# Reading an acidic patch: what an antibody needs to hold NifU

Target, nitrogen fixation protein NifU (possibly one domain of it): MDMYAETILEHYRHPHNHGKLAGNVEHRESNPLCGDVITIYLMIENNKVKDVKFVGKGCAISQAATSLLTDEIKGKSLDEIKNLDKQFALELLGVEISAARMKCALLGIKALKLTVYDYLTRQDKTLKEKEFEVEDA

Starting antibody, heavy-chain variable domain then light-chain variable domain: VH: QVQLQQSGAEVMKPGASVKISCKGTGYSGDNYKIEWVKQRPGHGLERIGEIKLKNGETNYNEKFRGKATFTADKSSKTAYMQLSSLTSEDSAVYYCARLHLVKYALAYWGQGTSVTVSS VL: DVLMTQTPLSLPVSLGDQASISCRSSQSLLADNGNNYLEWYLQKPGQSPKLLIYKASRRQSGVPDRFSGSGSGTDFTLKISRVEAEDLGVYYCFQTFSTPYTFGGGTKLEIK

In silico complex, binder last:
């Protein structure tokens, strides 16, 4: 029995940091191919994530990956989050991800980075969305 | 499960070169680093340096500059270390290890490759 | 380069004793995000090193709870509450705060 598969099911059935948050920024992403949806809510203070919540629906991979991600980002600076990449998300899951499921695996980190982008562009309109892209997402 | 499998033991003559492989399995993606570590008999662990699998970028401990050369083949998820101009000081076990990006620690280690330089 | 100094170099114990190993770094390992990038590894004779503790105090999965890590900044401690025969070997601290990453010199845990 694969301990990582059990962790994914646990986070799917009992997601951490699930719900809405009266923070200062939010962003919704969807994967139209499979219908998965994730909304990230952040409370940002002093260029750091003070609190995070998410809501969503979809496959076990996308929901569990987002649950795992939200456990790891509290206290991170916005620059640290900008620099998170595909490999970070894959390390959270700890299993091999097929090409067909890659977009599911990356939906949460994509939503998170775009949430940070939305916040930062309130004060710096020169920022480009491509600086916050996640490969294969 | 992530696994790092290293090539087998080598017995070499002084002045020769040897190439050690470290093949990774059980994970997705290619944007990670392989660390190389030396351990002489009766000595502690000594970091040689690292290679990024995706783009081949290397970083060497200055002590090993000119001694060790790292390469990688990302399609086979294999890193290589070549040791040149071998001396008895190069007789050691060499480990590869991979940094876990969330824990930020060497969570995955190869089994080690023994290199013996016979004088 | 960050210098990592372990004490003691050798730690003779009886089975069932407490053991305490110190690691000091020449620079603070405490990042702005509140994590200390300090790890502990155990190398048993004839084996590869095995991760025990990461971020100074977090146990790797499968590591018994008799192992605990503590400390912050430049001073770190690994404690074993009740030494068992399987715990014997050489313990290394390692920092991943600043490149080049560096090991401590090792502490050999052995039977009196």
């Amino acid at each position: 029995m694969d301990m990582y598969a059990e962790t994914i099911l646990e986070h799917y059935r009992h997601p951490h940091n699930h719900g809405k948050l009266a923070g200062n920024v939010e962003h919704r992403e969807s994967n139209p191919l499979c219908g998965d949806v994730i909304t990230i809510y952040l409370m940002i203070e002093n260029n750091k994530v003070k609190d995070v919540k998410f809501v969503g629906k979809g496959c076990a991979i996308s929901q569990a990956a987002t649950s795992l991600l939200t456990d790891e980002i509290k206290g991170k600076s916005l620059d640290e989050i900008k620099n998170l990449d595909k490999q970070f998300a894959l390390e959270l899951l700890g299993v091999e991800i097929s090409a067909a499921r890659m977009k599911c695996a990356l939906l949460g980190i994509k939503a998170l980075k775009l949430t940070v982008y939305d916040y930062l562009t309130r004060q710096d309109k020169t920022l480009k969305e491509k600086e916050f892209e996640v490969e294969d997402a | 499960q992530v696994q790092l499998q290293q090539s087998g033991a080598e017995v070499m003559k002084p002045g020769a070169s040897v190439k050690i492989s470290c093949k990774g399995t059980g994970y997705s993606g290619d944007n990670y680093k392989i660390e190389w570590v030396k351990q002489r008999p009766g000595h502690g662990l000594e970091r040689i340096g690292e290679i990024k699998l995706k783009n081949g970028e290397t970083n060497y401990n200055e002590k090993f500059r000119g001694k060790a050369t790292f390469t990688a083949d990302k399609s086979s998820k294999t890193a290589y270390m070549q040791l040149s101009s071998l001396t008895s000081e190069d007789s050691a076990v060499y480990y590869c290890a991979r940094l876990h990006l969330v824990k930020y620690a060497l969570a995955y280690w190869g089994q080690g490759t023994s290199v013996t330089v016979s004088s | 380069d960050v210098l990592m100094t372990q004490t003691p170099l050798s730690l003779p114990v009886s089975l069932g004793d407490q053991a305490s190993i110190s690691c000091r770094s020449s620079q603070s390992l405490l990042a702005d995000n509140g994590n200390n990038y300090l790890e502990w590894y155990l190398q048993k004779p004839g084996q590869s090193p095995k991760l025990l503790i990461y971020k100074a105090s977090r146990r790797q999965s499968g590591v018994p709870d008799r192992f605990s890590g503590s400390g912050s900044g430049t001073d770190f401690t690994l404690k074993i509450s009740r030494v068992e025969a399987e715990d014997l070997g050489v313990y290394y601290c390692f920092q991943t705060f600043s490149t080049p990453y560096t090991f401590g010199g090792g502490t050999k845990l052995e039977i009196k």

What does the antibody face? NifU is a scaffold on which iron-sulfur clusters are assembled. The site on it is rich in acid: Glu72, Glu80, Asp85, Glu91, Glu96 and Glu135. Between these lie greasy residues, among them Met3, Phe88, Leu90 and Leu92, and the polar Gln87.

The starting heavy-chain does most of the work. In its first loop, the backbones of Ser28, Asp30 and Asn31 hydrogen-bond to target Gln87. In its second, Lys54 forms a salt bridge with target Glu135. In its third, Arg98 pairs with target Glu91, while Leu101 and Val102 supply greasy contact. The light-chain adds polar contacts through Asp32 and Asn33.

Every structure here, and every verdict of better, worse or unchanged, is a computed estimate, not a measurement. Residues are numbered sequentially along each chain. The baseline is the best design so far, beginning with the starting antibody.

## 1. Heavy-chain G26K and Y27K

Gly26 and Tyr27 sit in the first heavy-chain loop, each just grazing target Glu96. Two lysines would bring positive charge towards an acidic surface. Would the G26K, Y27K variant outcompete the baseline for the target?

Result: No, it is predicted to lose, and by a wide margin. The baseline stays. The model finds no placement it can trust, so there are no new contacts to read. A likely reason is size: glycine has no side chain, and a long one in its place may disturb the loop.

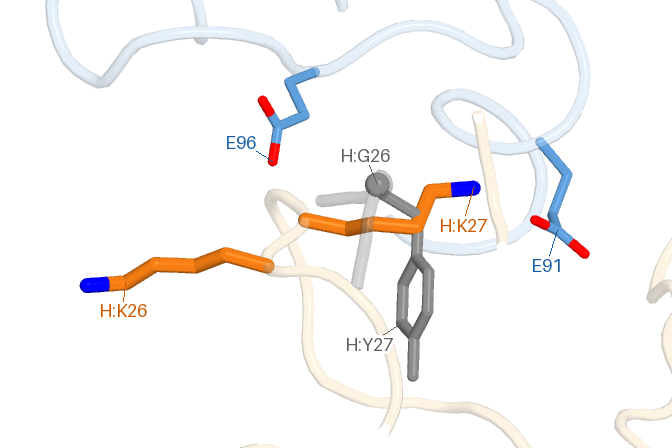
Heavy-chain G26K and Y27K laid onto the earlier design's pose, with the old side chains gray, the new ones orange, and target Glu91 and Glu96 blue. Throughout, dashed lines are the polar contacts of just the one model drawn; the text follows the consensus of the predictions, so the two can differ.

## 2. Heavy-chain N31D with light-chain Y101F

Heavy-chain Asn31 hydrogen-bonds to target Asp85, and its backbone to target Gln87. Light-chain Tyr101, in the third loop, has no steady target contact. If N31D and Y101F were made together, would binding to the target suffer?

Result: No, binding is predicted to hold roughly steady. The baseline stays. Asp31 now rests against target Gln87, and heavy-chain Tyr32 gains a hydrogen bond to that same residue. Yet Ser28, Lys54 and light-chain Asp32 lose their polar contacts. Perhaps the gains offset the losses; the pair cannot show what either swap does alone.

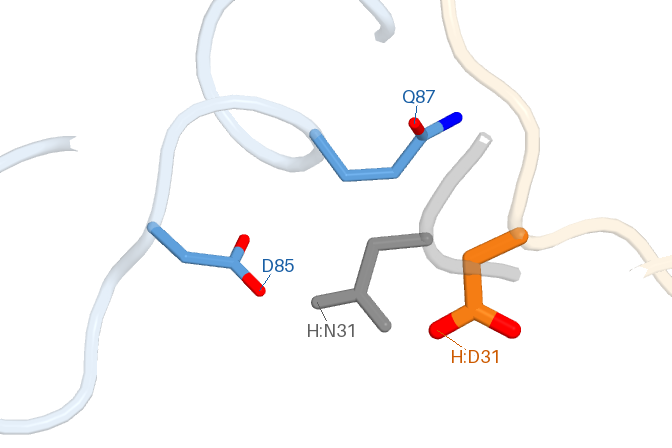
Heavy-chain N31D beside target Asp85 and Gln87.

## 3. Light-chain N33G

Asn33, in the first light-chain loop, hydrogen-bonds to target Glu80. Glycine has no side chain with which to do so. Does N33G undermine what the baseline already does well against the target?

Result: No, it is predicted to keep pace. The baseline stays. Gly33 makes no steady contact, and the neighboring Asp32 also loses its backbone hydrogen bond to target Lys48. The likely inference is that these polar contacts contribute little to the predicted binding.

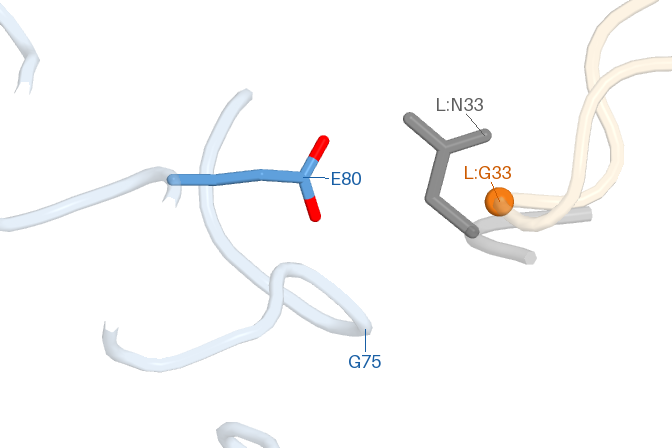
Light-chain N33G, with target Gly75 and Glu80 drawn.

## 4. Heavy-chain E57K and L101V

Glu57, in the second heavy-chain loop, has no steady target contact. Leu101, in the third, packs against target Gln87 and Glu91, and its backbone hydrogen-bonds to Glu91. Is binding to the target preserved, improved, or reduced following E57K and L101V?

Result: Improved, by a large predicted margin. Both swaps are carried forward into a new baseline. Val101 keeps all of Leu101's contacts, and Lys57 still has no steady one, so the contacts do not explain the gain. Exchanging a negative charge for a positive one plausibly suits so acidic a site, but the swaps came together and neither can be given the credit.

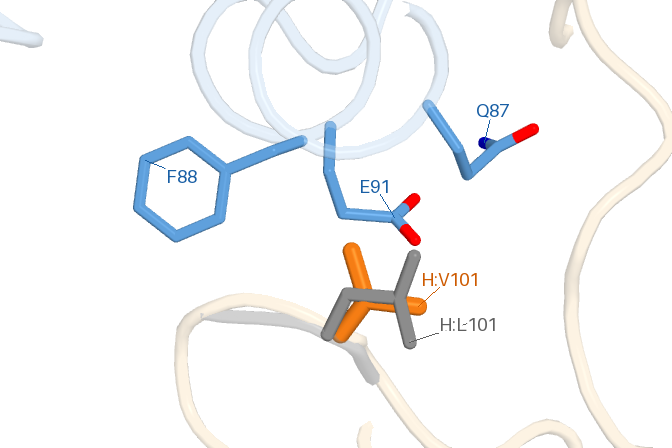
Heavy-chain L101V among target Gln87, Phe88 and Glu91.

## 5. Light-chain Y101F

Here light-chain Y101F is made alone, on the new baseline. Tyr101 still has no steady target contact, and the swap removes only its hydroxyl. We need a binder at least as good as the baseline. Does the Y101F variant clear that bar?

Result: Yes, it is predicted to match it, without surpassing it. The baseline stays. Phe101 has no steady target contact either, which fits a small change made away from the interface.

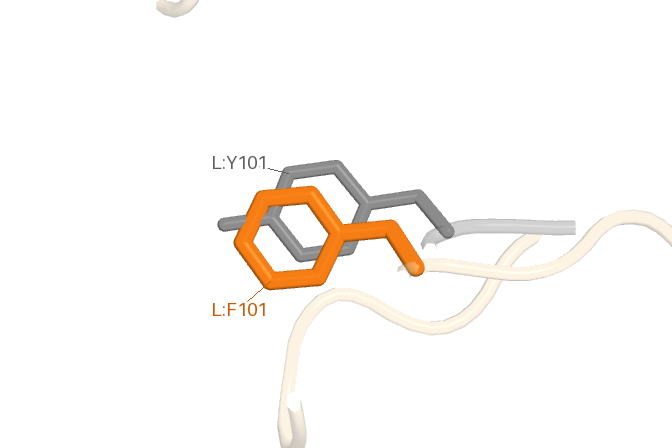
Light-chain Y101F, with no target residue close enough to be drawn.

## 6. Light-chain A31S

Ala31 lies in the first light-chain loop, without steady target contact. Serine is nearly as small but polar. Does A31S help or hurt?

Result: Neither, by prediction. The baseline stays. Ser31 also lacks a steady contact. Heavy-chain Val101 now packs against target Phe88, but with no clear predicted benefit. A small swap away from the target plausibly changes little.

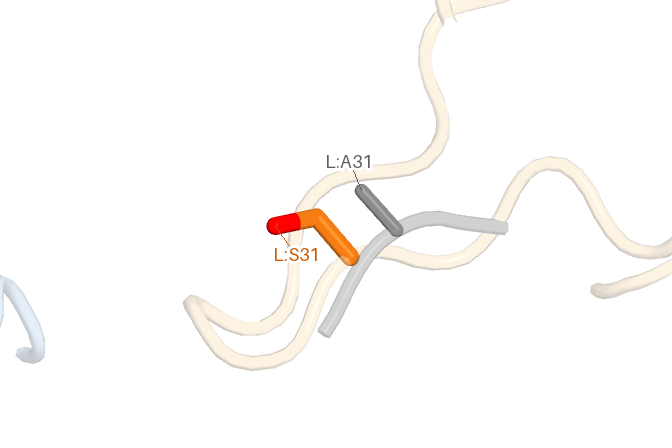
Light-chain A31S, with no target residue close enough to be drawn.

## 7. Heavy-chain G29N with light-chain S61R

Heavy-chain Gly29, in the first loop, lightly touches target Gln87 and Leu90. Light-chain Ser61, by the second loop, packs against target Met3. Would the G29N, S61R variant outcompete the baseline for the target?

Result: No, it is predicted to lose badly. The baseline stays. The model has no reliable placement for either new residue. Both swaps put a larger side chain where a small one met the target, so crowding is a fair suspicion, though the pair does not say which matters more.

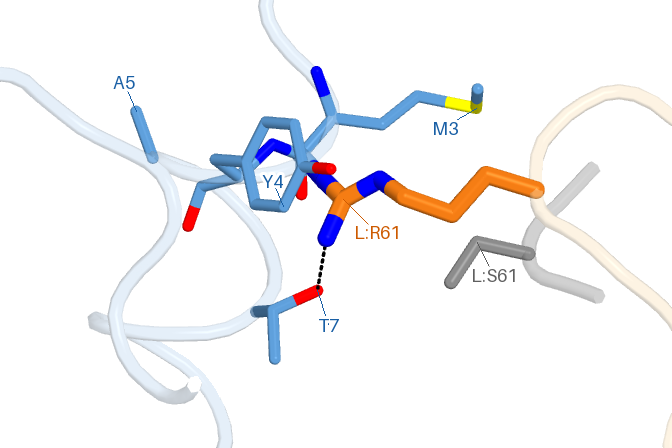
Light-chain S61R near target Met3, Tyr4, Ala5 and Thr7.

## 8. Heavy-chain Y27F and Y32T

Both tyrosines sit in the first heavy-chain loop: Tyr27 brushes target Glu96, and Tyr32 brushes target Gln87. Phenylalanine keeps the ring at 27; threonine gives it up at 32. If Y27F and Y32T were made, would binding to the target suffer?

Result: Yes, binding is predicted to suffer severely. The baseline stays. Again no dependable pose emerges. Losing the large aromatic ring at 32 is the bigger chemical change and may be the cause, but these two swaps were not separated.

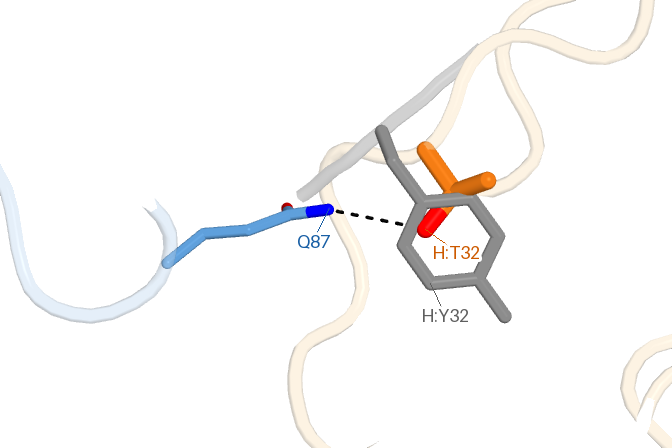
Heavy-chain Y32T, with target Gln87 drawn.

## 9. Heavy-chain R98T

Arg98, in the third heavy-chain loop, forms a salt bridge with target Glu91. Threonine is shorter and uncharged. Does R98T undermine what the baseline already does well against the target?

Result: Yes, it is predicted to undermine it heavily. The baseline stays. No confident placement remains for Thr98. This swap stands alone, so the drop belongs to it, and the likely reason is the lost positive charge opposite Glu91.

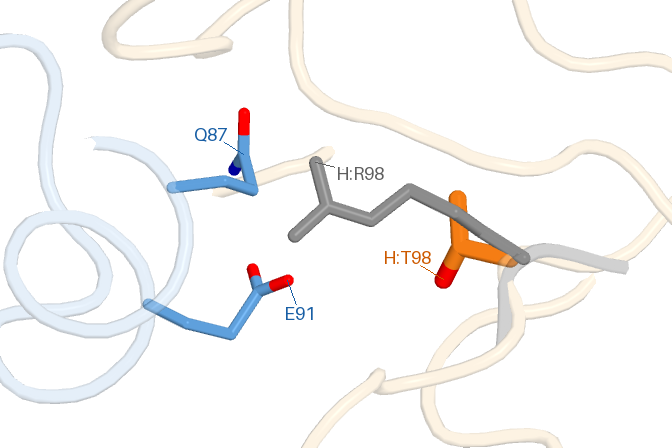
Heavy-chain R98T laid onto the earlier design's pose, with target Gln87 and Glu91 drawn.

## 10. Heavy-chain K54R

Lys54, in the second heavy-chain loop, forms a salt bridge with target Glu135. Arginine is also positively charged. Is binding to the target preserved, improved, or reduced following K54R?

Result: Preserved, by prediction. The baseline stays. Arg54 makes the same salt bridge with Glu135, and the retained charge probably explains the tie.

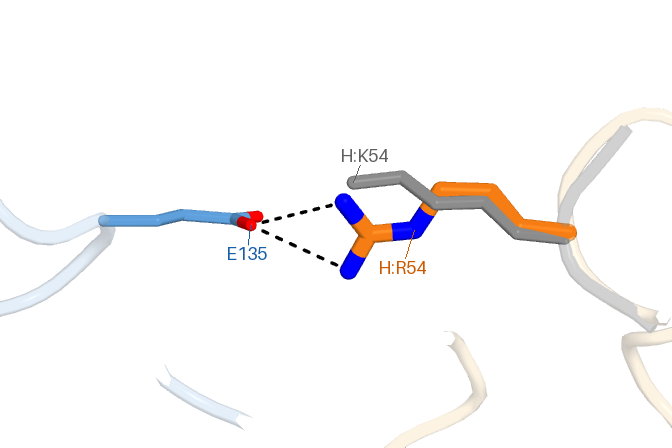
Heavy-chain K54R beside target Glu135.

## 11. Light-chain F97G

Phe97, in the third light-chain loop, has no steady target contact. Glycine removes its whole aromatic side chain. We need a binder at least as good as the baseline. Does the F97G variant clear that bar?

Result: Yes, and it is predicted to surpass it plainly. F97G is carried forward into a new baseline. Gly97 touches nothing on the target either, so the contacts leave this gain unexplained.

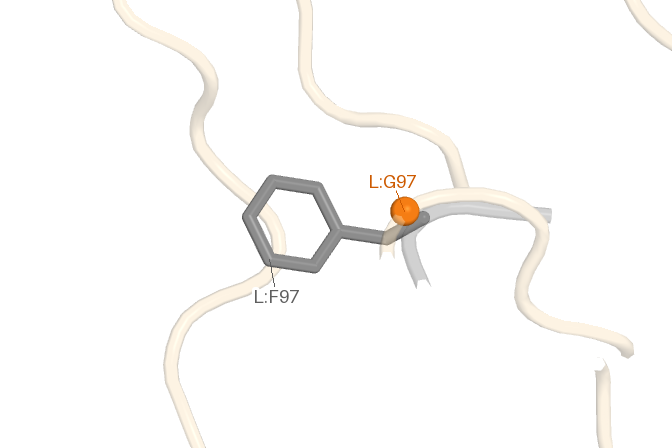
Light-chain F97G, with no target residue close enough to be drawn.

## 12. Heavy-chain G26L and S28R

Gly26 grazes target Gly94, Val95 and Glu96. Ser28 does more: its backbone hydrogen-bonds to target Gln87, and its side chain to the backbone of target Ile97. Does the pair G26L and S28R help or hurt?

Result: Hurts, by prediction, and plainly. The baseline stays. Leu26 finds no steady contact, and Arg28 keeps only faint ones, with both of Ser28's hydrogen bonds gone. Light-chain Lys55 gains a salt bridge with target Glu72, but heavy-chain Asp30 now sits near the like-charged Glu135. The lost hydrogen bonds are a likely cause, though the two swaps remain entangled.

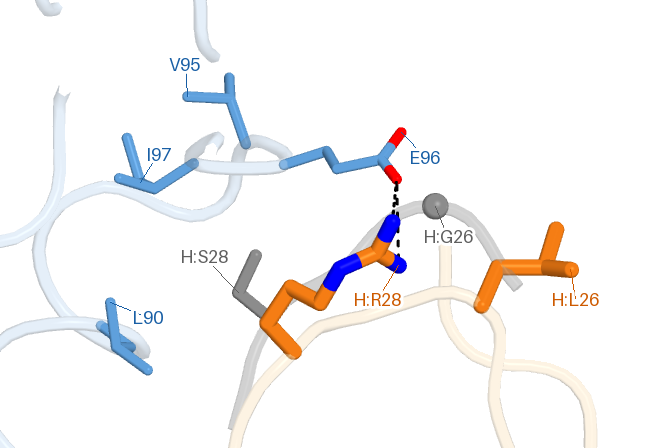
Heavy-chain G26L and S28R, with target Leu90, Val95, Glu96 and Ile97 drawn.

## 13. Heavy-chain N31D

N31D returns, now alone and on the current baseline. Asn31 hydrogen-bonds to target Asp85, packs against target Gln87, and reaches Gln87 through its backbone too. Would the N31D variant outcompete the baseline for the target?

Result: No, it is predicted to lose by a wide margin. The baseline stays. Asp31 keeps the backbone hydrogen bond but sits close to Asp85, negative beside negative, and Ser28 loses its own bond to Gln87. Repulsion is the likely reason. Why the same swap came out even in trial 2, in another background and beside Y101F, is not settled by the contacts.

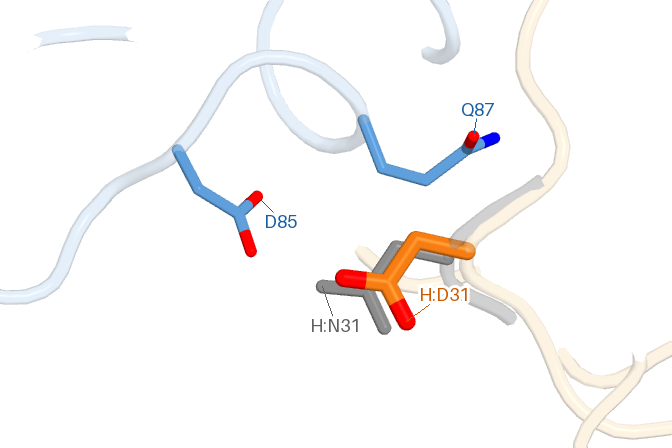
Heavy-chain N31D on the later baseline, with target Asp85 and Gln87 drawn.

## 14. Heavy-chain Y27T and Y108F

Tyr27 grazes target Val95 and Glu96. Tyr108, in the third heavy-chain loop, hydrogen-bonds to target Tyr4. If Y27T and Y108F were made, would binding to the target suffer?

Result: No, it is predicted to hold about steady. The baseline stays. Thr27 lightly touches Gln87 and Glu96, while Phe108 only skims Tyr4, its hydrogen bond gone. Ser28 now packs against target Leu90, and light-chain Lys55 pairs with target Glu72. Those gains may offset the loss.

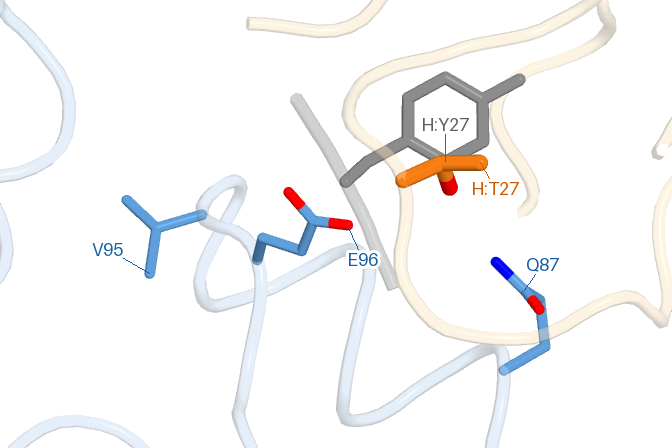
Heavy-chain Y27T, with target Gln87, Val95 and Glu96 drawn.

## What this target wants from a binder

The overall best is the baseline set in trial 11: the starting antibody plus heavy-chain E57K and L101V and light-chain F97G. It is predicted to be far better than the start.

Final design, heavy-chain then light-chain: VH: QVQLQQSGAEVMKPGASVKISCKGTGYSGDNYKIEWVKQRPGHGLERIGEIKLKNGKTNYNEKFRGKATFTADKSSKTAYMQLSSLTSEDSAVYYCARLHVVKYALAYWGQGTSVTVSS VL: DVLMTQTPLSLPVSLGDQASISCRSSQSLLADNGNNYLEWYLQKPGQSPKLLIYKASRRQSGVPDRFSGSGSGTDFTLKISRVEAEDLGVYYCFQTGSTPYTFGGGTKLEIK

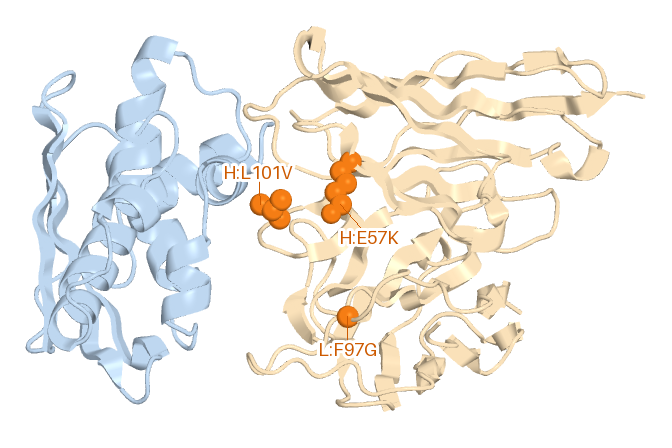
The whole final complex, with the target pale blue, the binder pale orange, and the side chains that differ from the start shown as orange spheres.

The predictions favor positive charge opposite the target's acids. Heavy-chain position 98 gives the clearest case: keep arginine there to meet Glu91. At 54, lysine and arginine serve equally well against Glu135. Lysine at 57 belongs to a winning pair, so its own share is unknown.

In the first heavy-chain loop, the predictions favor asparagine at 31 and caution about aspartate near Asp85, though one earlier background tolerated it. They favor small residues at 26, 28 and 29 and tyrosine at 32, but those swaps were tested only in pairs. Position 27 looks more forgiving, since threonine held steady there.

In the third heavy-chain loop, compact greasy residues suit 101, where valine keeps leucine's contacts. Val102 packs against Phe88 and Leu92 and was never varied.

The light-chain is more tolerant at 31, 33 and 101. Glycine is favored at 97, for reasons the contacts do not show, and a small residue at 61 looks prudent beside Met3. Above all, avoid giving up the charge at 98, adding negative charge near Asp85, or crowding the first heavy-chain loop with bulk.